Designing a minibinder for a DUF4251 domain-containing protein

The surface in question is a stretch of beta sheet and its neighboring loops on a DUF4251 domain-containing protein from unclassified Chitinophagaceae. The binder is a helical miniprotein of 71 residues.

Target sequence: MKKSSIILSLFLMATLYISAQDSTSVEAMVNAKNFSFKPHTAMLLGGGVRQLTGGFELKVSKDKLIVYLPYFGRAYSAPLDPSRGALDFTSKSFLYEATERKKGGYDVIIRPKDGSDVQQMVLLISESGSASLQINSNNRQPISYNGVISR

Starting binder sequence: SPEEEALAARFDRLLPLFEEIVATSPSFNEFMVRFNRNLGEALRRAGFGPDTPAEWTEAKRRVVDAWDDAQ

Here is the predicted structure of the unmutated complex.
Amino acid sequence: MKKSSIILSLFLMATLYISAQDSTSVEAMVNAKNFSFKPHTAMLLGGGVRQLTGGFELKVSKDKLIVYLPYFGRAYSAPLDPSRGALDFTSKSFLYEATERKKGGYDVIIRPKDGSDVQQMVLLISESGSASLQINSNNRQPISYNGVISR
Amino acid sequence: SPEEEALAARFDRLLPLFEEIVATSPSFNEFMVRFNRNLGEALRRAGFGPDTPAEWTEAKRRVVDAWDDAQ
């Protein structure tokens, strides 16, 4: 009951402390506005599914939205520069509305307010962190992505 | 209003078109792939117009709710 019990108790408390500080749950990430969405698939309405390589991301933080997503739909005023085809911008002013679904998971609506061509992003997140992102734009055909949420 | 009733009727026609996909998809990722693949035709059959992104977004939310309910 002496030194061994104290060491075991301290170890048990340390493991609980470490577990309690892991805020990787979908609820914690969504409520803190602290997560990335990384797409693995992109789709057009009624179109085919395309697999994506890594390096694309939607990063959400309290004061900043960082967007780097591939685009291959029709643009109504398409740029001649191919590097300008992607959704590639940062917003420092945006609306963020998160709603928990009845069976768990979240619907997150994001609207950039600082002159972006993107009108609305709708992110449907399951409890497992699998997610679907739809982007509606003023000058581009809507596009959807499947991916995962993480910190 | 008649406009609201017509819209509700279009959503009521839409949801049954996804019943098999909701019942048979083994994961959220597979469900979303099959959903997106079939959405355009389902919208046409339910009576939605081609240029209604707000209604398209709401349709997606309702079908995802049906998926959640089936889990």
């Amino acid at each position: 009951m002496k030194k061994s019990s104290i060491i075991l108790s301290l170890f048990l408390m340390a493991t609980l402390y470490i577990s309690a500080q892991d805020s990787t749950s979908v609820e914690a990430m969504v409520n803190a506005k602290n997560f990335s969405f990384k797409p693995h698939t992109a789709m057009l309405l009624g179109g085919g599914v395309r697999q994506l390589t890594g390096g694309f991301e939607l990063k959400v933080s309290k004061d900043k939205l960082i967007v780097y997503l591939p685009y291959f739909g029709r643009a109504y005023s398409a740029p001649l520069d191919p590097s300008r085809g992607a959704l590639d911008f940062t917003s420092k002013s945006f609306l963020y509305e998160a709603t928990e679904r009845k069976k768990g998971g979240y619907d997150v609506i994001i609207r950039p307010k600082d002159g972006s061509d993107v009108q609305q992003m709708v992110l449907l997140i399951s409890e497992s962190g699998s997610a679907s992102l739809q982007i509606n734009s003023n000058n581009r055909q809507p596009i959807s992505y499947n991916g995962v949420i993480s910190r | 209003s008649p406009e609201e009733e017509a819209l509700a009727a279009r959503f009521d026609r839409l949801l049954p078109l996804f019943e098999e996909i909701v019942a048979t998809s083994p994961s959220f990722n597979e469900f979303m792939v099959r959903f997106n693949r079939n959405l355009g035709e389902a919208l046409r059959r339910a009576g939605f117009g081609p240029d209604t992104p707000a209604e398209w977004t709401e349709a997606k939310r309702r079908v995802v709710d049906a998926w959640d309910d089936a889990q």

All structures and changes in binding here are computed predictions, not measurements. Each variant makes replacements in the working design, meaning the best binder so far.

Val33Ile/Gly40Arg alters helix 2 of the starting binder, which has no reliable placement on the target and so no contacts to describe. If this pair were adopted, would it be worth keeping?

Result: Yes, predicted binding improves greatly, and this becomes the working design. Binder Ile33 rests against target Met43, while binder Arg40 hydrogen bonds to the backbone of target Leu45. Extra nonpolar bulk and a long hydrogen bond donor may together settle the helix, though their shares cannot be separated.

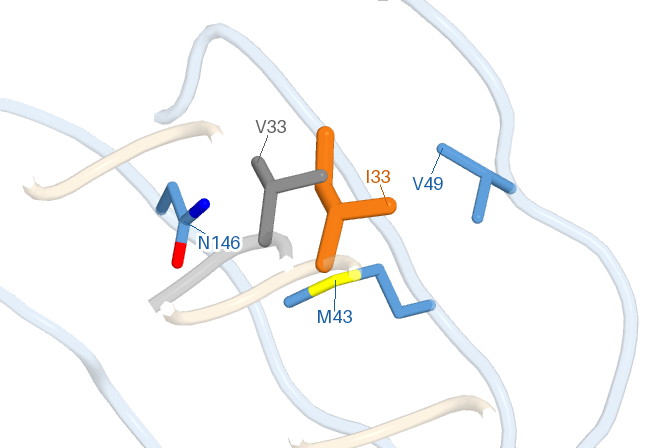
Val33Ile near target Met43, Val49 and Asn146, with the old side chain gray, the new one orange and target residues blue. In every panel, a dashed line is a polar contact in that particular model; only those that persist from model to model count as bonds in the text.

Binder Asn29 touches target His40 and hydrogen bonds to target Asn146, while Val64, in binder helix 3, meets target Leu124. Does Asn29Pro/Val64Ile help, hurt or make no difference?

Result: It hurts predicted binding badly, leaving no dependable placement. Proline cannot reproduce the hydrogen bonding of an amide side chain, a plausible cause, although the isoleucine may contribute.

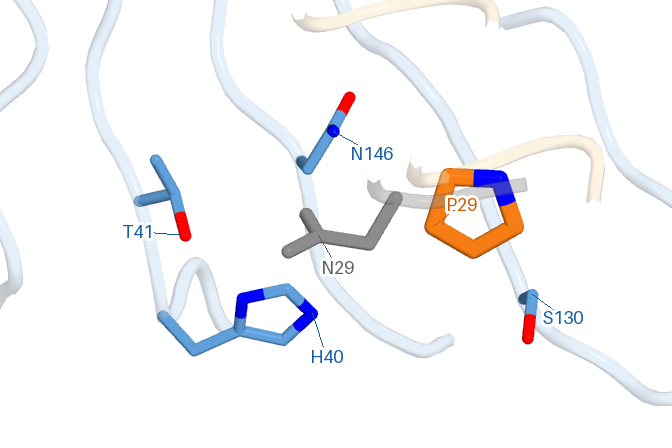
Asn29Pro beside target His40, Thr41, Ser130 and Asn146.

Phe28, in binder helix 2, lies across target Ser130, Ala131 and Ser132, whereas binder Ala54 has no lasting target contact. Should Phe28Asn/Ala54Ser be a priority when choosing binders to make?

Result: No, predicted binding falls sharply and the binder's position becomes uncertain. Small target side chains probably leave a flat patch that a ring covers better than a short amide does, but the serine's effect is not isolated.

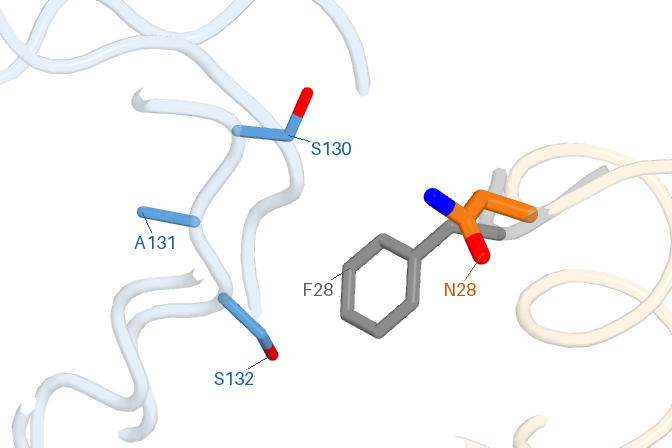
Phe28Asn overlaid on the earlier pose, with target Ser130, Ala131 and Ser132.

Binder Asn36, in helix 2, touches target Met43 and hydrogen bonds with the target's loop backbone at Leu44 and Gly46. Binder Lys60, in helix 3, lies against target Leu124 and hydrogen bonds to target Ser132 and Ser144. Say we introduce Asn36Arg/Lys60Gln: gain, loss or no real change?

Result: A large predicted loss, with no trustworthy bound arrangement. Arginine may be too long to fit beside the loop, and glutamine lacks lysine's reach and charge.

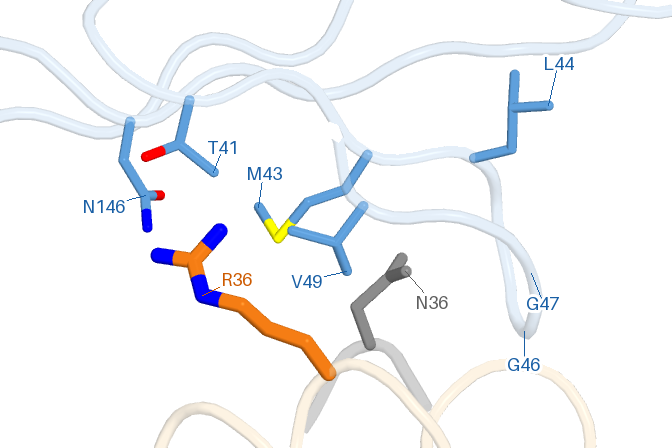
Asn36Arg overlaid on the earlier pose, near target Met43, Leu44, Gly46 and Gly47.

Toward the end of binder helix 3, Asp65 grazes target Arg101 and binder Asp69 forms a salt bridge with target Lys103. With Asp65Lys/Asp69Ser, should we expect improvement?

Result: No, expect a steep decline, with the binder no longer reliably placed. Removing negative charges and adding a positive one probably suits this basic edge of the target poorly.

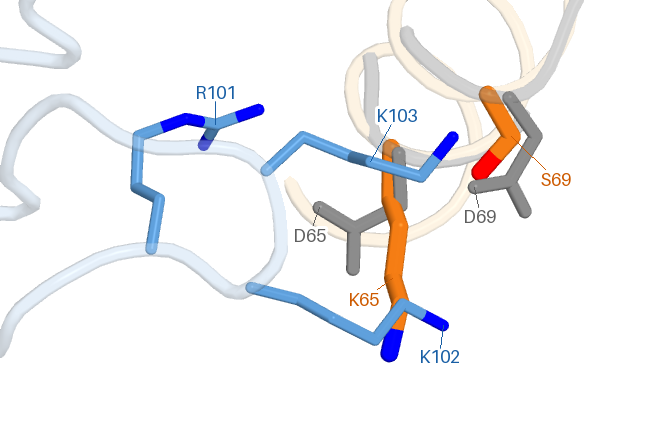
Asp65Lys and Asp69Ser overlaid on the earlier pose, with target Arg101, Lys102 and Lys103.

Binder Lys60 and Val64 both touch target Leu124, and the lysine also bonds to target Ser132 and Ser144. Would Lys60Gln/Val64Met be worth keeping?

Result: No, predicted binding is far worse and no clear placement emerges. Lys60Gln recurs here, which casts suspicion on shortening the lysine and removing its charge, without clearing the methionine.

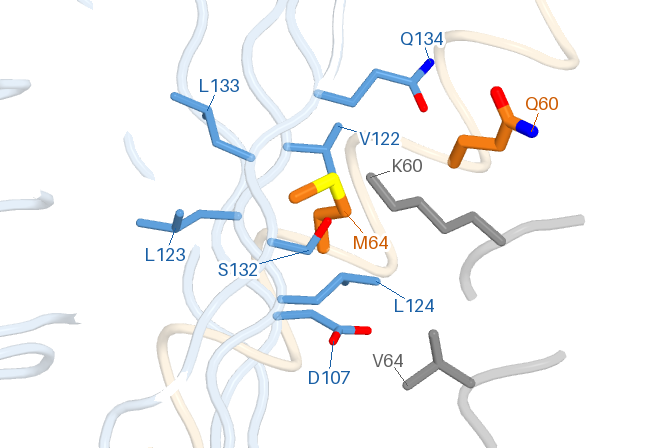
Lys60Gln and Val64Met overlaid on the earlier pose, near target Val122, Leu124, Ser132 and Gln134.

Binder Asn29 hydrogen bonds to target Asn146, and binder Lys60 to target Ser132 and Ser144. How does Asn29His/Lys60Pro rate: helpful, harmful or neutral?

Result: Very harmful in the prediction, which cannot settle on a bound position. Proline within helix 3 probably distorts it as well as removing the lysine's bonds, so little can be learned about the histidine.

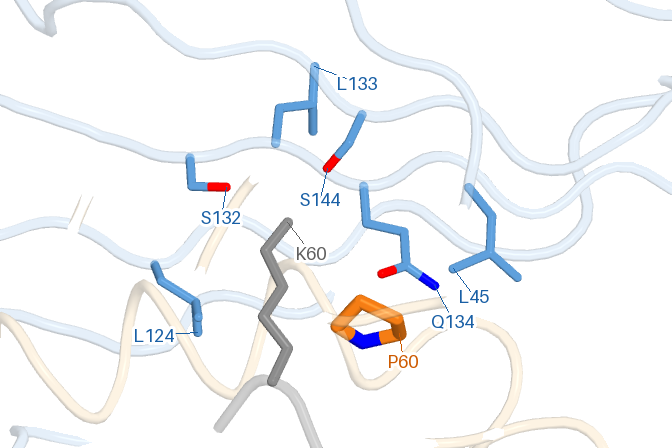
Lys60Pro overlaid on the earlier pose, near target Leu124, Ser132, Gln134 and Ser144.

Thr57, in binder helix 3, touches target Val122 and hydrogen bonds to target Gln134 and Asn136. Binder Val64 reaches only target Leu124. Does Thr57Ile/Val64Trp deserve priority?

Result: Yes, predicted binding rises, and this becomes the working design. Binder Ile57 gives up the hydrogen bonds but sits against target Val122 and Gln134, while binder Trp64 spreads over target Arg101, Leu124, Ile125 and Ser126. Binder Phe28 and Arg61 gain contact with target Ser126 and Asp107, respectively. Broader coverage of the sheet seems to outweigh the losses, which include the bond from binder Asn36 to target Leu44.

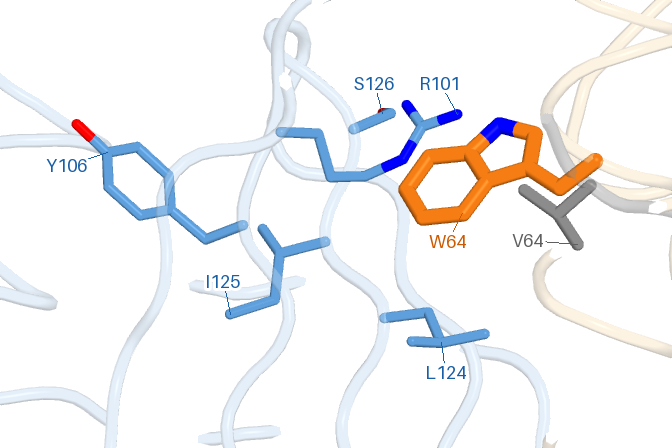
Val64Trp among target Arg101, Tyr106, Leu124, Ile125 and Ser126.

Binder Arg61 lies against target Asp107 and forms a salt bridge with it, while Trp67, on the same binder helix, makes no persistent target contact. Suppose we build in Arg61Ala/Trp67Tyr: gain, loss or little change?

Result: A heavy loss in predicted binding, with the placement now doubtful. Alanine can neither reach the aspartate nor complement its charge, making it the likelier cause.

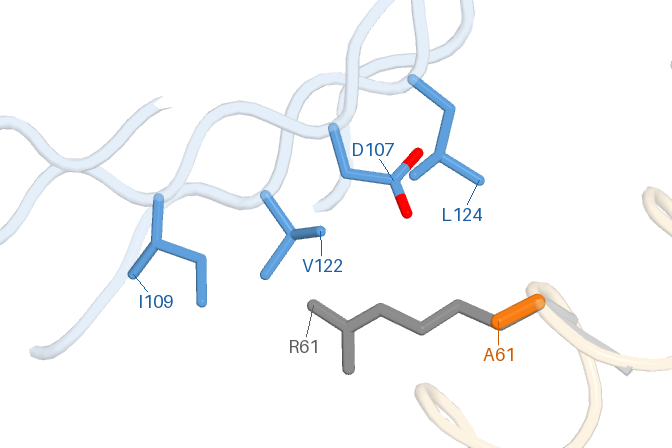
Arg61Ala with target Asp107, Ile109, Val122 and Leu124.

Binder Phe28 now covers target Ser126, Ser130, Ala131 and Ser132, and binder Arg61 pairs with target Asp107. If we introduced Phe28Leu/Arg61Tyr, should the binder improve?

Result: No, a large decline is expected, and the complex has no dependable arrangement. Leucine lacks the flat ring and tyrosine the positive charge, so bulk alone seems insufficient at one or both positions.

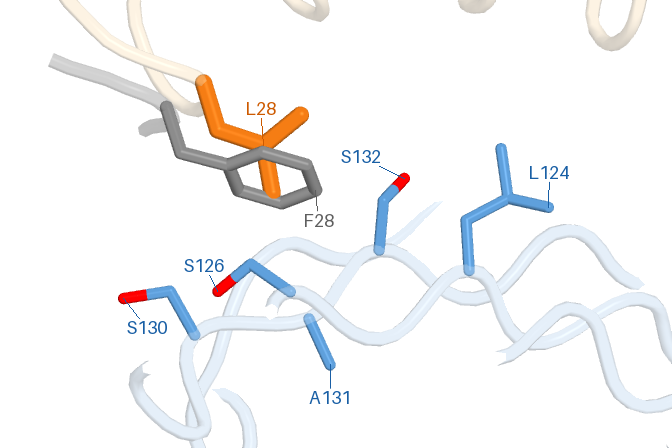
Phe28Leu near target Ser126, Ser130, Ala131 and Ser132.

Pro53, early in binder helix 3, touches target Pro142, and binder Asp65 now forms a salt bridge with target Arg101. If Pro53Tyr/Asp65Tyr were adopted, would it merit keeping?

Result: No, predicted binding drops greatly despite new contacts. Binder Tyr53 still touches target Pro142 and hydrogen bonds to target Tyr76. Binder Tyr65 leans on target Arg101 and bonds to target Asp107. These gains may not repay the lost salt bridge or the lost rigidity of proline at the start of the helix.

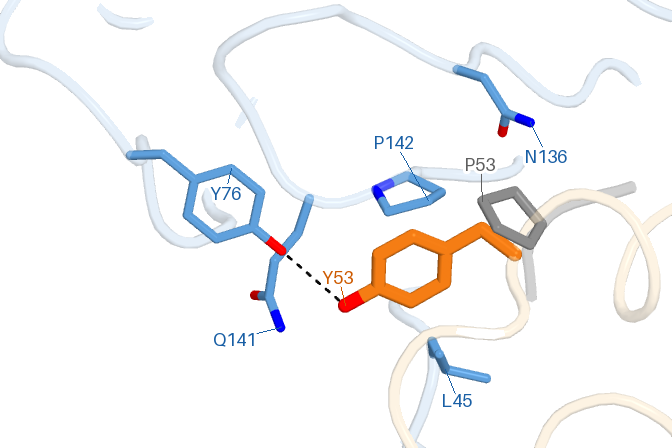
Pro53Tyr with target Leu45, Tyr76, Asn136 and Pro142.

Binder Arg40 bonds to the backbone of target Leu45 and touches target Gly46, while binder Trp64 covers target Arg101 and Leu124 through Ser126. Is Arg40Gly/Trp64Phe helpful, harmful or neutral?

Result: Strongly harmful to modelled binding. Binder Gly40 loses hold of the loop, and binder Phe28 loses target Ser132, although binder Phe64 touches the same residues as the tryptophan. The missing loop bond and glycine's flexibility are plausible causes, but the smaller ring may also matter.

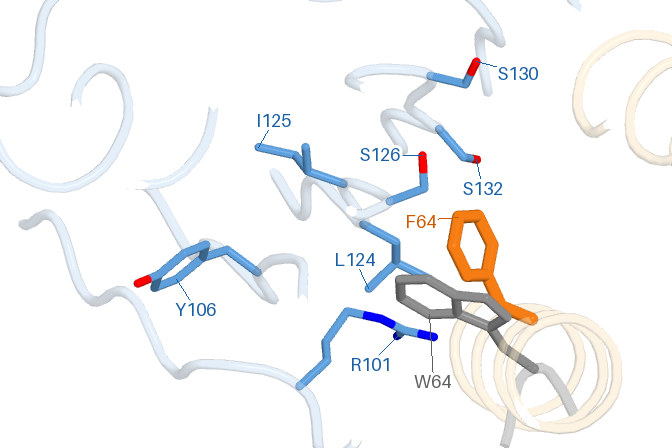
Trp64Phe near target Arg101, Leu124, Ile125 and Ser126.

Binder Asn36 touches target Met43 and shares a backbone hydrogen bond with target Gly46, and binder Arg61 pairs with target Asp107. Should Asn36Gln/Arg61Gln move up the list of binders to make?

Result: No, predicted binding falls steeply and the binder has no assured position. Glutamine at binder position 61 is polar but cannot form a salt bridge, which may explain the decline. The effect of lengthening binder residue 36 is not separable.

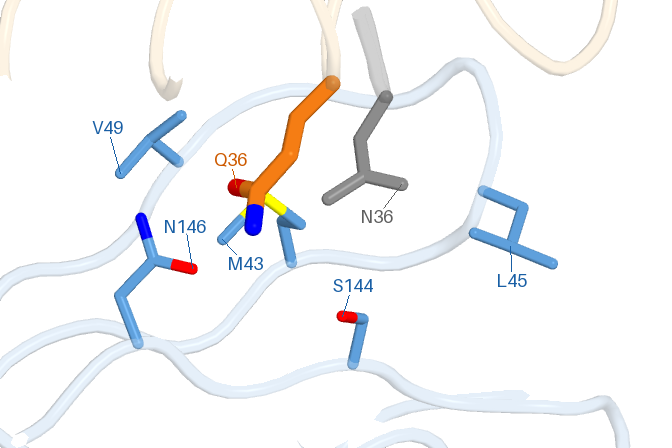
Asn36Gln overlaid on the earlier pose, near target Met43, Leu45, Val49 and Ser144.

Neither Asp51, in a binder loop, nor Trp67, in binder helix 3, keeps steady contact with the target. Say we engineer in Asp51Met/Trp67Tyr: gain, loss or no real change?

Result: A predicted gain, and this becomes the working design. Neither new side chain engages the target consistently, so their own contacts do not explain it. Elsewhere, binder Asn36 gains hydrogen bonds to the backbone of target Leu44, Gly46 and Gly47, suggesting an indirect adjustment of the fit. The tyrosine's presence here also points toward Arg61Ala as the trouble in their earlier pairing.

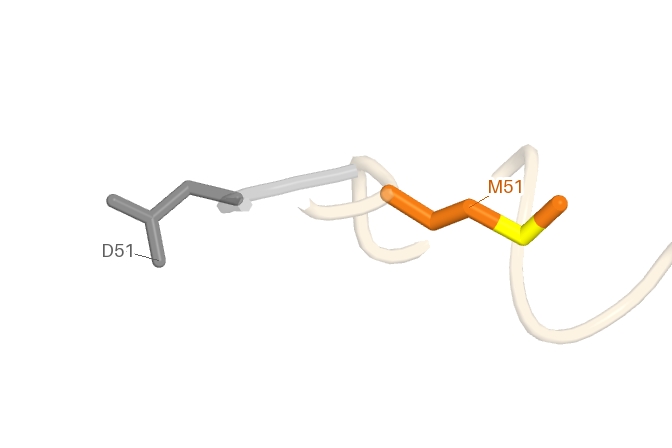
Asp51Met with the old binder overlaid on the new pose and no target residue close enough to draw.

Binder Asn29 rests against target Asn146, with both backbone and side-chain hydrogen bonding, and binder Arg61 retains its salt bridge to target Asp107. Should we expect Asn29Pro/Arg61Ala to improve binding?

Result: No, expect a severe decline, without a reliable placement. Each contacting helix loses a polar side chain that probably helps position it, and either loss could be responsible.

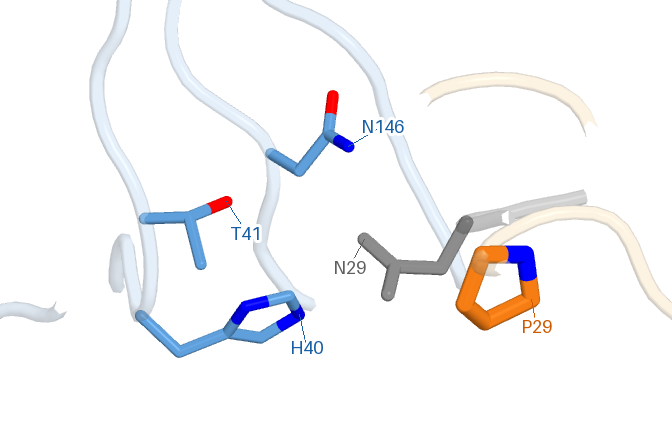
Asn29Pro overlaid on the earlier pose, with target His40, Thr41 and Asn146.

Binder Asn36 now touches target Met43 and Leu45 and bonds to the backbone of target Leu44, Gly46 and Gly47, while binder Asn29 holds target Asn146. Would Asn29Pro/Asn36Gln be worth adopting?

Result: No, computed binding is much weaker. Binder Pro29 only brushes target Ser130, and binder Gln36 keeps target Met43 but loses the loop bonds. Binder Arg40 and Trp56 also lose contacts with that loop. Helix 2 appears to be loosened at both the sheet and the loop.

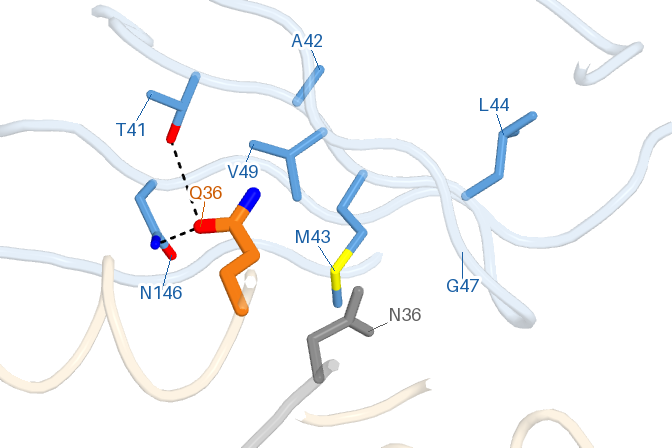
Asn36Gln near target Met43, Leu44, Gly47 and Val49.

Pro16, in binder helix 1, has no regular contact with the target, whereas binder Arg61 pairs with target Asp107. Is Pro16Ile/Arg61Ala one to prioritize?

Result: No, predicted binding falls far and the placement becomes unreliable. Every variant replacing binder Arg61 fares this way, whatever accompanies it, strongly suggesting that its salt bridge matters.

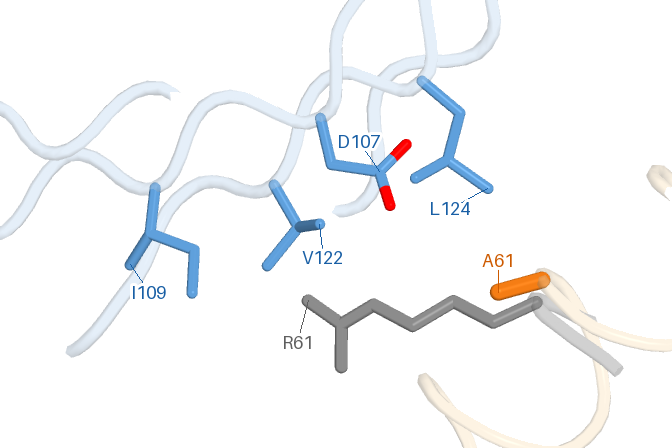
Arg61Ala beside target Asp107, Ile109, Val122 and Leu124.

Binder Asn29 bonds to target Asn146, and binder Asn36 to the target's loop at Leu44, Gly46 and Gly47. Suppose we make Asn29Asp/Asn36Gln: gain, loss or no real change?

Result: No real change is predicted, and the working design stays as it is. Binder Asp29 keeps the bonds to target Asn146 and also bonds to target His40. Binder Gln36 leaves the loop but still touches target Met43 and bonds to target Ser144, so new contacts with the sheet may compensate. This variant differs from Asn29Pro/Asn36Gln only at binder position 29, where aspartate fares far better than proline, probably because it can hydrogen bond.

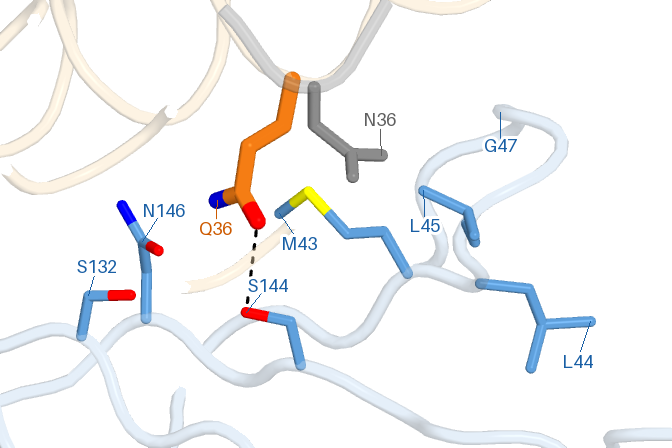
Asn36Gln with target Met43, Leu44, Leu45, Ser144 and Asn146.

Binder Lys60 lies along target Leu124 and now bonds to target Gln134 and Ser144, while binder Trp64 spans target Arg101 and Leu124 through Ser126. If we introduced Lys60Gln/Trp64Ile, should we expect a better binder?

Result: No, expect a large decline. Binder Gln60 bonds to target Ser132 and Ser144 but leaves target Leu124, the only residue that binder Ile64 reaches. Binder Phe28 also loses target Ser126 and Ser132. Thinner coverage of the sheet is the likely reason, and both replacements may contribute.

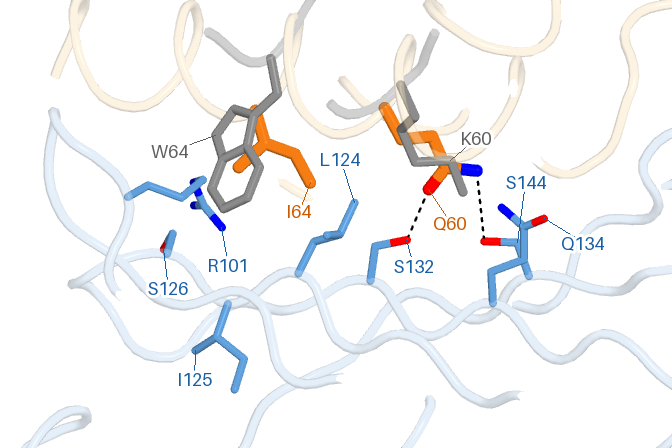
Trp64Ile and Lys60Gln near target Arg101, Leu124, Ser126, Ser132 and Ser144.

The best design overall carries Val33Ile/Gly40Arg/Asp51Met/Thr57Ile/Val64Trp/Trp67Tyr. Its interface is confidently modelled, and its predicted binding is far better than that of the starting binder.

Final binder sequence: SPEEEALAARFDRLLPLFEEIVATSPSFNEFMIRFNRNLREALRRAGFGPMTPAEWIEAKRRVWDAYDDAQ

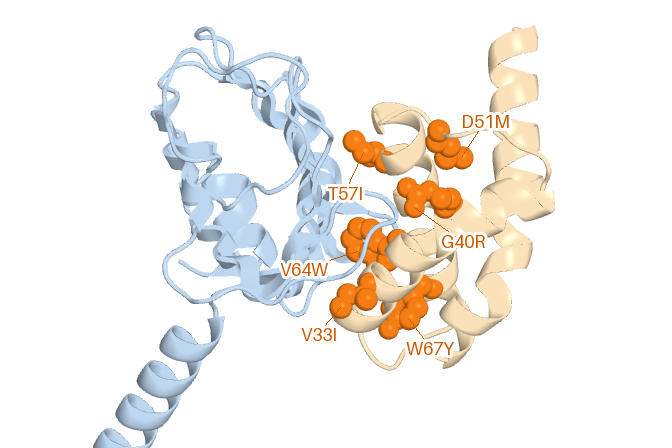
The whole final complex, with the target pale blue, the binder pale orange and side chains that differ from the start as orange spheres.

What does this target want from a binder? Because replacements come in pairs, preferences at single positions are mostly inferences. On binder helix 2, the predictions favor an aromatic Phe28 over the small target residues Ser130 through Ser132, and a short hydrogen bonding side chain at binder position 29 facing target Asn146. They also favor a nonpolar binder Ile33, which ends up against target Val49, with binder Asn36 and Arg40 bonding to the target's loop backbone from Leu44 to Gly47. Glutamine at binder position 36 is tolerated alongside binder Asp29.

On binder helix 3, the predictions favor nonpolar Ile57 and broad, aromatic Trp64 over target Val122 and Leu124, with the long binder Lys60 reaching polar groups on the sheet and binder Pro53 beside target Pro142. They favor complementary charges too: binder Arg61 against target Asp107, binder Asp65 and Asp68 against target Arg101, and binder Asp69 against target Lys103. Binder Met51 and Tyr67 are favored together despite lacking steady target contacts. The changes to avoid in the binder, on these predictions, are removing those charges, putting proline at 29 or 60, returning to glycine at 40, and shrinking the aromatic side chains at 28 and 64.